# Fitting a helical minibinder to a GntR family regulator

How can a small helical protein hold on to a surface that mixes charged, polar and oily groups? Nonpolar side chains gain from being buried, while polar groups that give up their water need new partners. Our site, on a GntR family transcriptional regulator from Paenibacillus aquistagni, poses both problems. It combines a polar loop with a helical region where arginines lie close to isoleucines.

Target sequence: MFVPIQVDENSTEPMYAQIENQLRALILSGRVETGTLLPSIREFASQLQCSIITVRRVYQDLENEGLLRTKQGTGTFVAEVEQGEKDQYREKAVEDALRIAVQAALQMKLRKQEFKELVDRVIQENWSDEGGGER

Starting binder, 81 residues: SDEYAELNRPFFDNVDRAIRRGNLDAAERLVDGFDHDLRIAAEEADLDEDDEDMREYIAFSQREVAAYRARVRRLKRLQAQ

In silico complex, binder last:
């Protein structure tokens, strides 16, 4: 099985963290579904060109978080994750992006109302409506 | 051993690629990161008597890391001259 993860050797972020964060995002967004069998530690290390220790740590950390489950003799699978946890992850991801945007606005000395108006314009320009305003 | 070296080949191919590109900072970060992970794994393996193969792999890998780290640091010193 192929998992779409990109490792950046130029990043100051540790390799395990890069892999772990991307895999967590794939699981919590639903792009890698519950019950999916992940590659073996050896297979994944070869695909990512990293050490088996790195993949072992990623699998352990995500299992400790409840996102993966290991069955002896079979391998490591994506665990069933409650919808509430997926929803909380999605909300936090958007909130973190908003914090970055607010920081940028403060650095540029935008007034609060000016920033709100900018946010409204960005929403209007990018948020697509579905079929005549249906809810 | 040849088996342990083969397990580490994908990682060290990545380091070798960084060296060939002249990105010695990336090569050092990769090697230092693996060294760090090996130290943590060694502490965990010492607590589990049934992990002898893992301890042997870690010890082997630490020797490989030491050789690569020395090489990368030497190359960085030459680059700084």
């Amino acid at each position: 099985m192929f998992v779409p993860i990109q490792v950046d050797e130029n990043s100051t972020e540790p390799m395990y963290a890069q892999i772990e964060n991307q895999l967590r995002a794939l699981i919590l967004s639903g792009r890698v579904e519950t019950g999916t069998l992940l590659p073996s530690i050896r297979e994944f290390a070869s695909q990512l060109q990293c050490s088996i220790i790195t993949v072992r740590r990623v699998y352990q950390d995500l299992e400790n978080e409840g996102l993966l489950r290991t069955k002896q003799g079979t391998g490591t699978f994506v665990a069933e994750v409650e919808q509430g946890e997926k929803d909380q992850y999605r909300e936090k991801a958007v909130e973190d992006a908003l914090r970055i945007a607010v920081q940028a606005a403060l650095q540029m000395k935008l007034r609060k109302q000016e920033f709100k108006e900018l946010v409204d314009r960005v929403i209007q320009e990018n948020w697509s409506d579905e079929g005549g305003g249906e809810r | 051993s040849d088996e342990y070296a083969e397990l580490n080949r994908p990682f060290f191919d990545n380091v070798d690629r960084a060296i060939r590109r002249g990105n010695l900072d990336a090569a050092e970060r990769l090697v230092d990161g693996f060294d760090h992970d090996l130290r943590i794994a060694a502490e965990e393996a010492d607590l589990d008597e049934d992990d002898e193969d893992m301890r042997e792999y870690i010890a082997f890998s630490q020797r490989e890391v030491a050789a690569y780290r020395a090489r990368v640091r030497r190359l960085k010193r030459l680059q700084a001259q």

All structures and binding effects here are computed predictions, with no laboratory measurement behind them.

The starting binder uses three helices. The first runs past target Arg42 and the stretch from Ser46 to Ser51, the second faces target Ile53, Arg56 and Arg57, and the third meets target Ile52 and Ile53. Residues near the turn between the first two helices reach target Glu9 and Asn10. Each trial makes one substitution in the best design so far, called the template, and is judged against it.

## Trial 1: A26I

A26I is predicted to have little effect on binding. Binder Ala26, early in helix 2, rests against target Glu9, and isoleucine does the same. Elsewhere, binder Met54 gains contact with target Arg56, but the binder loses the Arg21 salt bridge to target Glu9 and the Asn23 hydrogen bond to target Asn10. Gains and losses may roughly cancel. The template keeps alanine.

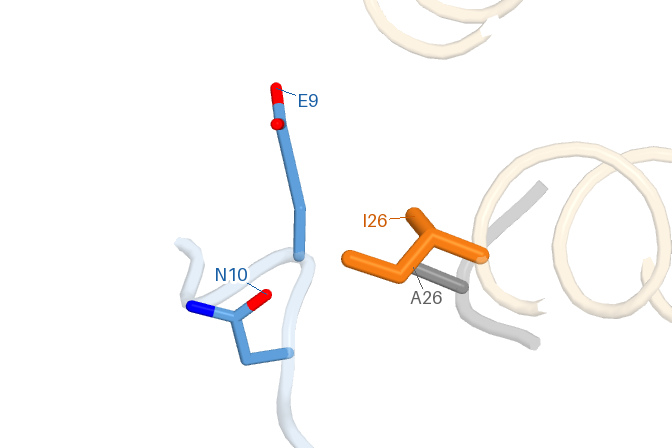
A26I beside target Glu9 and Asn10, with the old side chain in gray, the new one in orange and target residues in blue. Dashes in these pictures mark polar contacts in a single prediction; the text goes by what most predictions agree on, which may be fewer bonds.

## Trial 2: R29Q

When R29Q is modeled, the complex is destabilized. Binder Arg29, on helix 2, hydrogen-bonds to the backbone of target Asn10. Glutamine can also donate hydrogen bonds, but it is shorter and uncharged, so it may serve this loop less well. The variant yields no reliable bound structure in which to check that idea, and arginine stays.

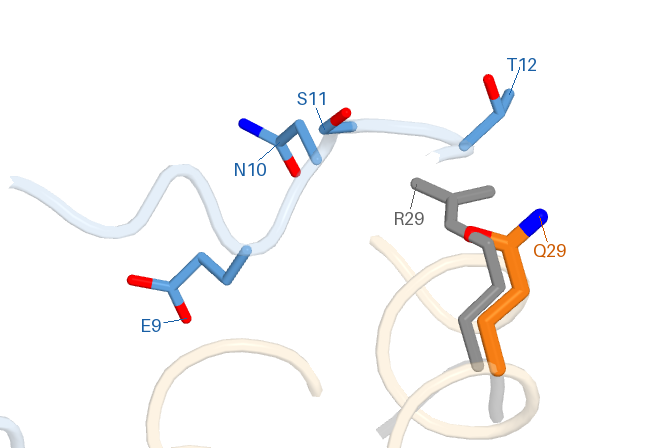
R29Q with target Glu9, Asn10, Ser11 and Thr12.

## Trial 3: P10L

P10L is predicted to reduce affinity sharply. In helix 1, binder Pro10 sits against target Ser46 and Gln49. Proline is compact and constrains the backbone, so leucine could either crowd the contact or alter the local helix shape. The variant cannot be placed on the target with confidence, leaving both explanations open. Proline is retained.

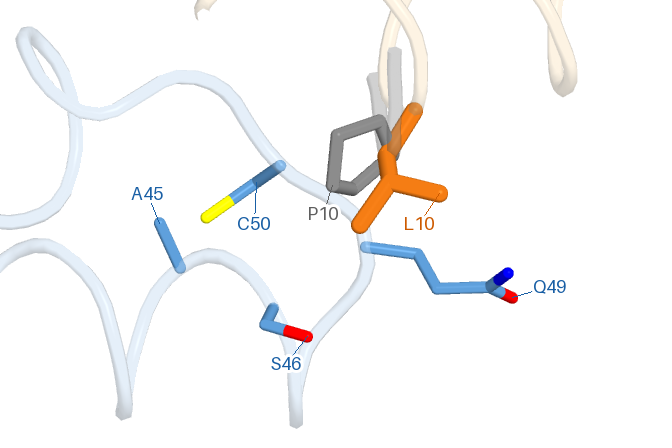
P10L with target Ala45, Ser46, Gln49 and Cys50.

## Trial 4: R29E

R29E greatly weakens predicted binding, and no dependable pose emerges. Glutamate cannot donate the hydrogen bond that binder Arg29 gives to the target backbone, and it brings negative charge near target Glu9. That could explain why reversing the charge costs more than removing it with glutamine. The template is unchanged.

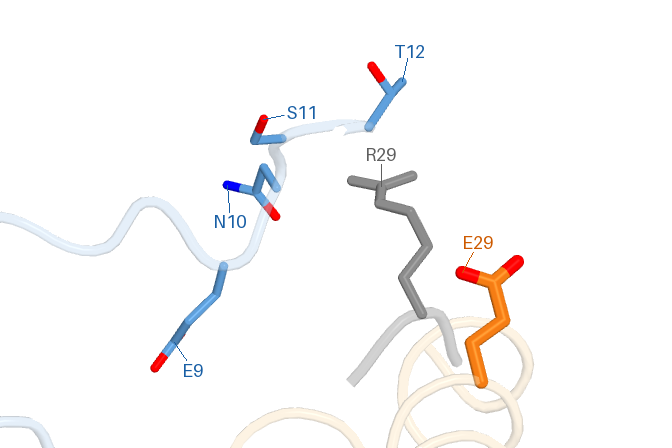
R29E with the target loop from Glu9 to Thr12.

## Trial 5: F34M

Modeling F34M gives a more stable complex. Binder Phe34, on helix 2, lies against target Ser51 and Ile53, whereas methionine keeps only the Ser51 contact. Meanwhile, binder Asn14 settles against target Gln49 and binder Met54 against target Arg56. A flexible chain in place of a rigid ring may let the neighboring helices seat better. This variant becomes the template.

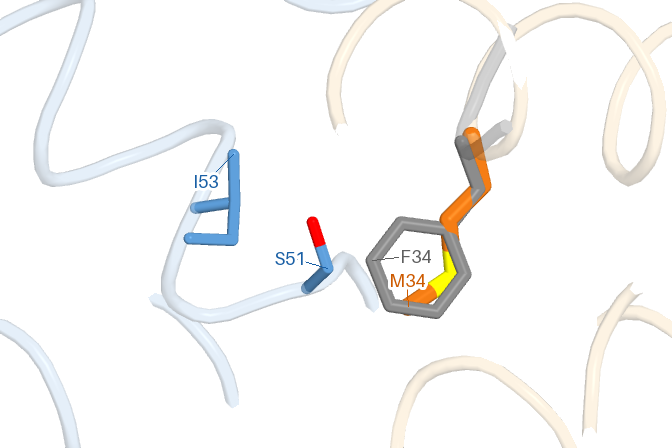
F34M with target Ser51 and Ile53.

## Trial 6: F11M

F11M is a strongly affinity-reducing change in the prediction. Binder Phe11, on helix 1, covers target Cys50 and Ser51, and with methionine the bound arrangement is uncertain. This spot may need the particular flat shape of a phenyl ring. Notice that the same exchange can have opposite effects at two positions that both touch target Ser51. Phe11 stays.

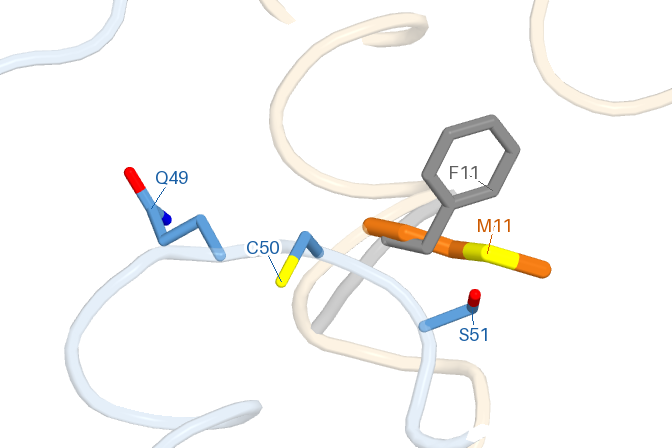
F11M with target Gln49, Cys50 and Ser51.

## Trial 7: F11W

F11W is also expected to weaken binding severely, again without a trustworthy pose. Tryptophan is aromatic, but its larger ring system may not fit where binder Phe11 meets target Cys50 and Ser51. Together with the methionine result, this suggests that size and shape matter here beyond simple hydrophobicity. The template keeps phenylalanine.

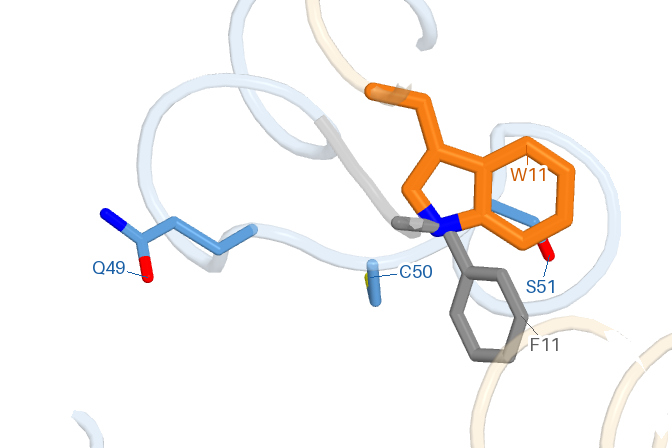
F11W with target Gln49, Cys50 and Ser51.

## Trial 8: L7F

With L7F, the modeled complex is greatly destabilized. Binder Leu7, near the start of helix 1, nestles against target Arg42 and Ile52. Leucine suits both the isoleucine and the hydrocarbon stem of the arginine, while a broad ring may fit them less comfortably. No convincing bound structure is available to confirm this, and leucine remains.

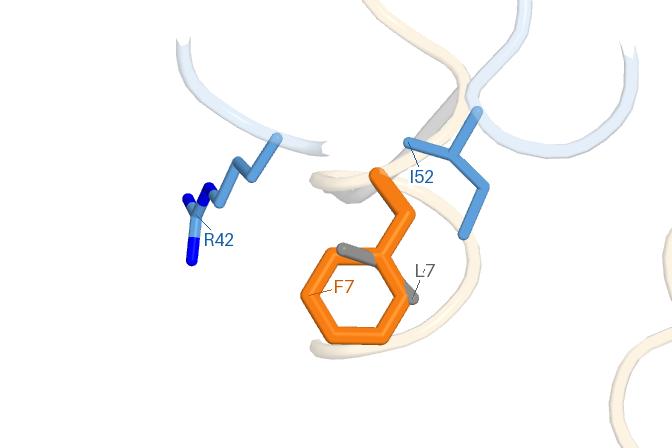
L7F with target Arg42 and Ile52.

## Trial 9: I40H

I40H is predicted to enhance affinity. Binder Ile40, late in helix 2, only grazes target Arg57, but histidine packs against it. A flat, polar ring can lie along an arginine side chain while tolerating nearby water, which plausibly explains the gain. His40 joins the template.

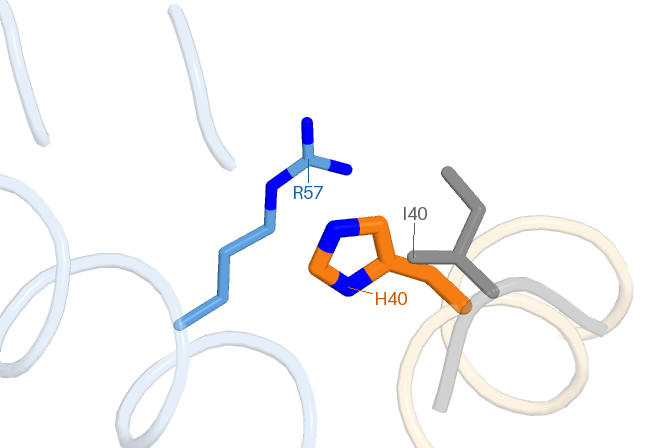
I40H with target Arg57.

## Trial 10: A18L

A18L improves predicted binding. Binder Ala18, late in helix 1, has no consistent target contact, whereas leucine reaches target Glu9. Even a glutamate offers methylene groups to pack against. On helix 2, binder Arg29 gains a hydrogen bond to the target Ser11 backbone, Leu30 meets target Met15, and Leu38 meets target Ile53. The benefit may therefore come partly from better seating of that helix. Leu18 is carried forward.

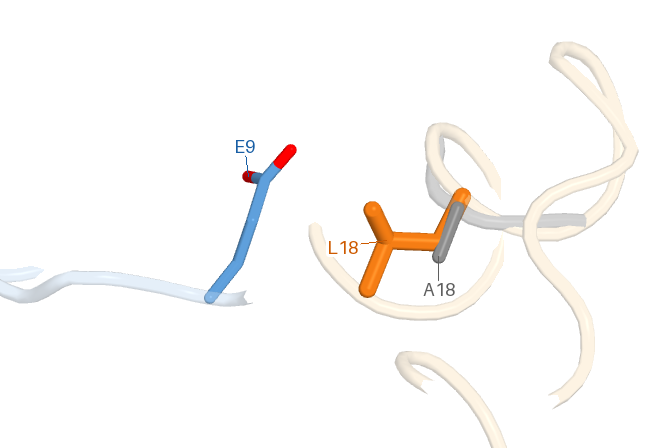
A18L with target Glu9.

## Trial 11: A45L

When A45L is modeled, the complex is essentially unaffected. Binder Ala45, in the loop after helix 2, makes no lasting contact with the target, and leucine merely brushes target Arg56. So light a touch probably buries too little surface to matter. Alanine stays.

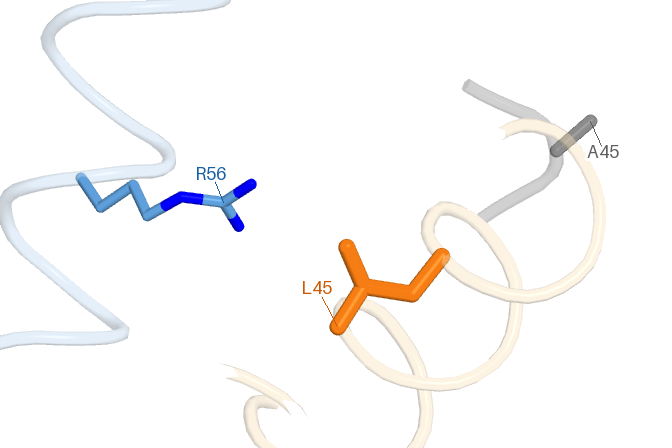
A45L with target Arg56, the old binder overlaid on the new pose.

## Trial 12: M54R

M54R lowers the computed affinity. Binder Met54, on helix 3, lightly touches target Ile53 and Arg56 in this template. Arginine puts a positive charge close to that of target Arg56, so repulsion is the likely cost. Even a marginal contact position can do harm when it carries an unsuitable charge. Methionine is kept.

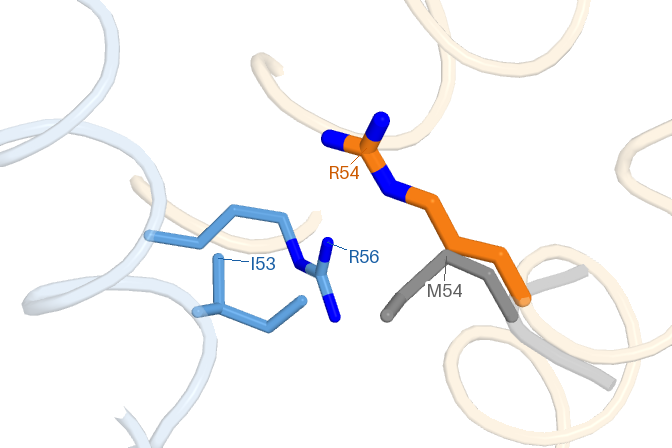
M54R with target Ile53 and Arg56.

## Trial 13: R17Y

R17Y is predicted to weaken binding. Binder Arg17, on helix 1, now forms a salt bridge with target Glu9, while tyrosine finds no stable partner. Binder Asn14 and Leu30 pick up contacts with target Glu9, but hydrogen bonds from binder Asn14 to the target Gln49 backbone and from binder Arg29 to the target Ser11 backbone disappear. The new contacts apparently cannot repay these losses, and Arg17 stays.

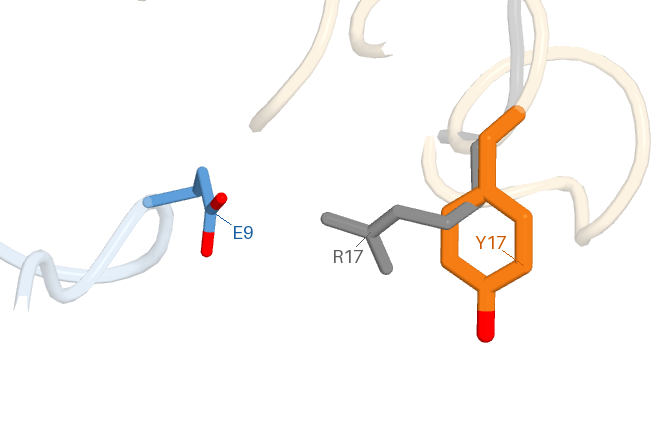
R17Y with target Glu9.

## Trial 14: L7F

Modeled on the current template, L7F again destabilizes the complex, though less severely. This time the contacts can be read: binder Leu7 lies against target Arg42, and phenylalanine touches both Arg42 and Ile52. The added contact does not explain the decline, although an awkward ring fit would agree with both trials. Leucine is retained.

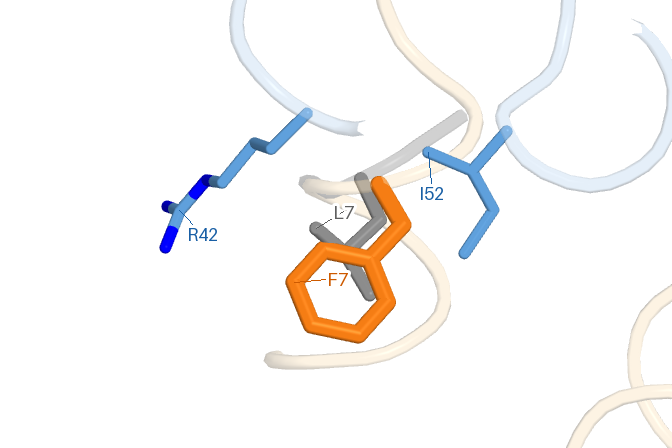
L7F on the later template, with target Arg42 and Ile52.

## Trial 15: H36D

H36D is an affinity-enhancing change in the model. Binder His36, on helix 2, has only glancing contact with target Arg57, and so does aspartate. Direct contacts thus offer no explanation. Because electrostatic attraction acts over a distance, extra negative charge near the arginine might help without a salt bridge. Asp36 enters the template.

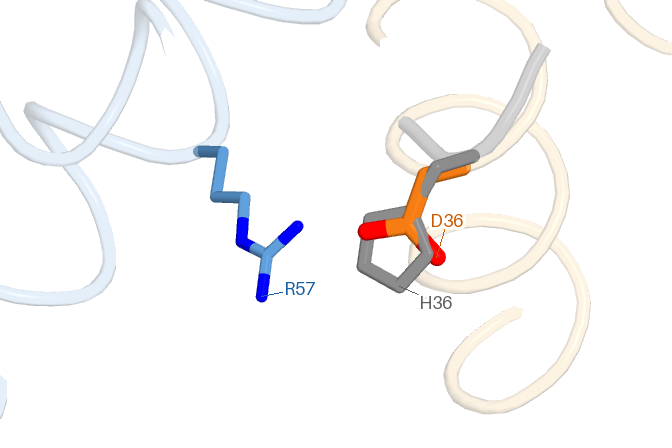
H36D with target Arg57.

## Trial 16: Y4F

Y4F leaves predicted binding about the same. Neither tyrosine nor phenylalanine at this early position in binder helix 1 holds a contact with the target, so removing the hydroxyl presumably changes little at the interface. The template keeps tyrosine.

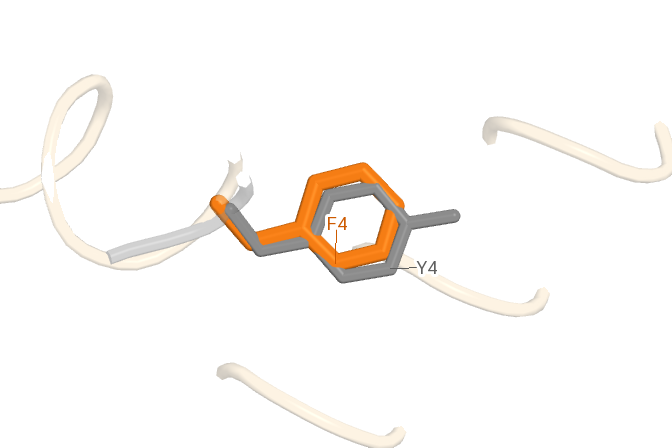
Y4F, with no target residue close enough to be drawn.

## Trial 17: H40E

When H40E is modeled, the complex loses stability. Binder His40 packs against target Arg57, and glutamate replaces that contact with a salt bridge. Exposed ion pairs often yield little because both partners must shed water, and binder Asp36 and Asp37 already supply negative charge nearby. The ring seems to offer more than either isoleucine or glutamate, and it stays.

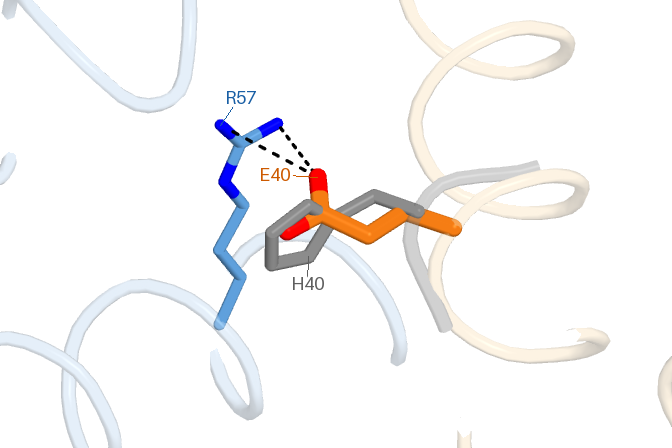
H40E with target Arg57.

## Trial 18: R29K

R29K is predicted to reduce affinity. In this template, binder Arg29 hydrogen-bonds to the backbone of target Glu9 and Ser11, whereas lysine only skims the loop from Glu9 to Thr12. Positive charge alone appears insufficient. All three replacements point to a need for arginine's reach and its fan of hydrogen-bond donors, so Arg29 remains.

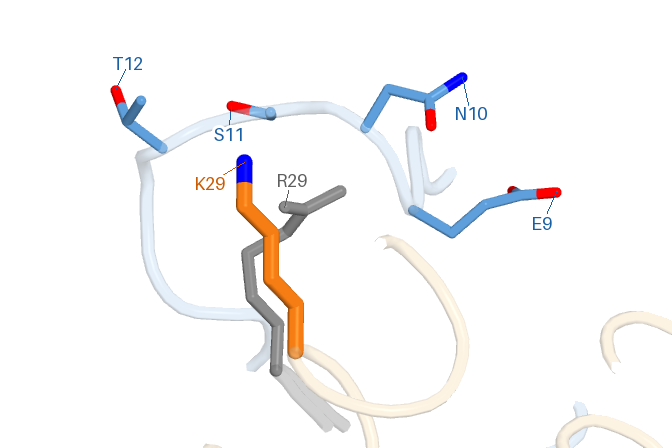
R29K with target Glu9, Asn10, Ser11 and Thr12.

## Trial 19: A26E

A26E weakens binding in the prediction. Binder Ala26 sits at the fringe of target Glu9 and Asn10. Glutamate presses against Asn10, and hydrogen bonds from binder Asn23 to target Asn10 and from binder Arg29 to the target Glu9 backbone are lost. Isoleucine also displaced the Asn23 bond without a net penalty, so the extra cost may come from placing an acid near target Glu9. Alanine is kept.

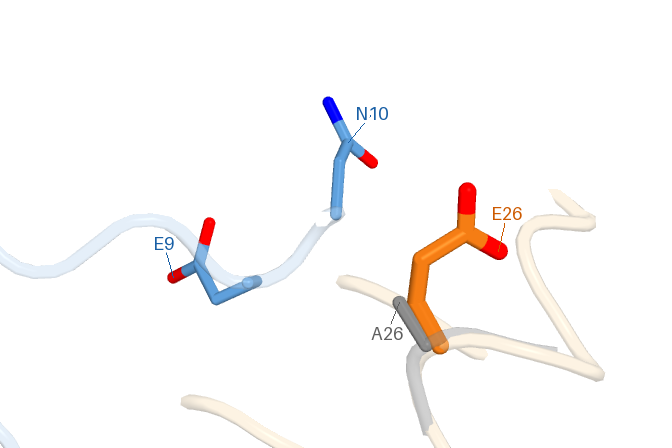
A26E with target Glu9 and Asn10.

## What this target asks of a binder

The best design combines F34M, I40H, A18L and H36D. It is predicted to bind far better than the starting design, and its interface is modeled with confidence.

Final binder: SDEYAELNRPFFDNVDRLIRRGNLDAAERLVDGMDDDLRHAAEEADLDEDDEDMREYIAFSQREVAAYRARVRRLKRLQAQ

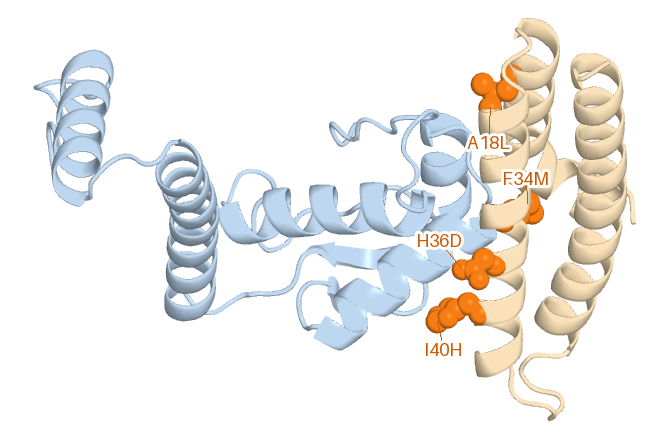
The final complex, with the target in pale blue, the binder in pale orange and side chains that differ from the start as orange spheres.

Along binder helix 1, the predictions favor closely fitted nonpolar shapes: Leu7 against target Arg42 and Ile52, Pro10 against target Ser46, and Phe11 over target Cys50 and Ser51. Beside them, flexible binder Met34 is preferred to phenylalanine. Binder Asn14 bonds to the target Gln49 backbone, while binder Leu30, Leu38, Ala41 and Tyr57 cover target Met15, Ile52 and Ile53, though these five positions are untested.

At the target's polar loop, the models favor binder Arg17 for pairing with Glu9, Leu18 for packing against it, and Arg29 for bonding to the backbone. Alanine at binder position 26 leaves room for the Asn23 bond to target Asn10. Around target Arg57, they favor a histidine ring at binder position 40 and aspartate at 36, alongside the salt bridge from binder Asp37.

The predictions argue against added bulk at binder positions 7, 10 and 11, trading the ring at 11 for a flexible chain, and giving up arginine at 17 or 29. They also disfavor an acid near target Glu9, a positive charge beside target Arg56, and exchanging the histidine's packing on target Arg57 for another salt bridge.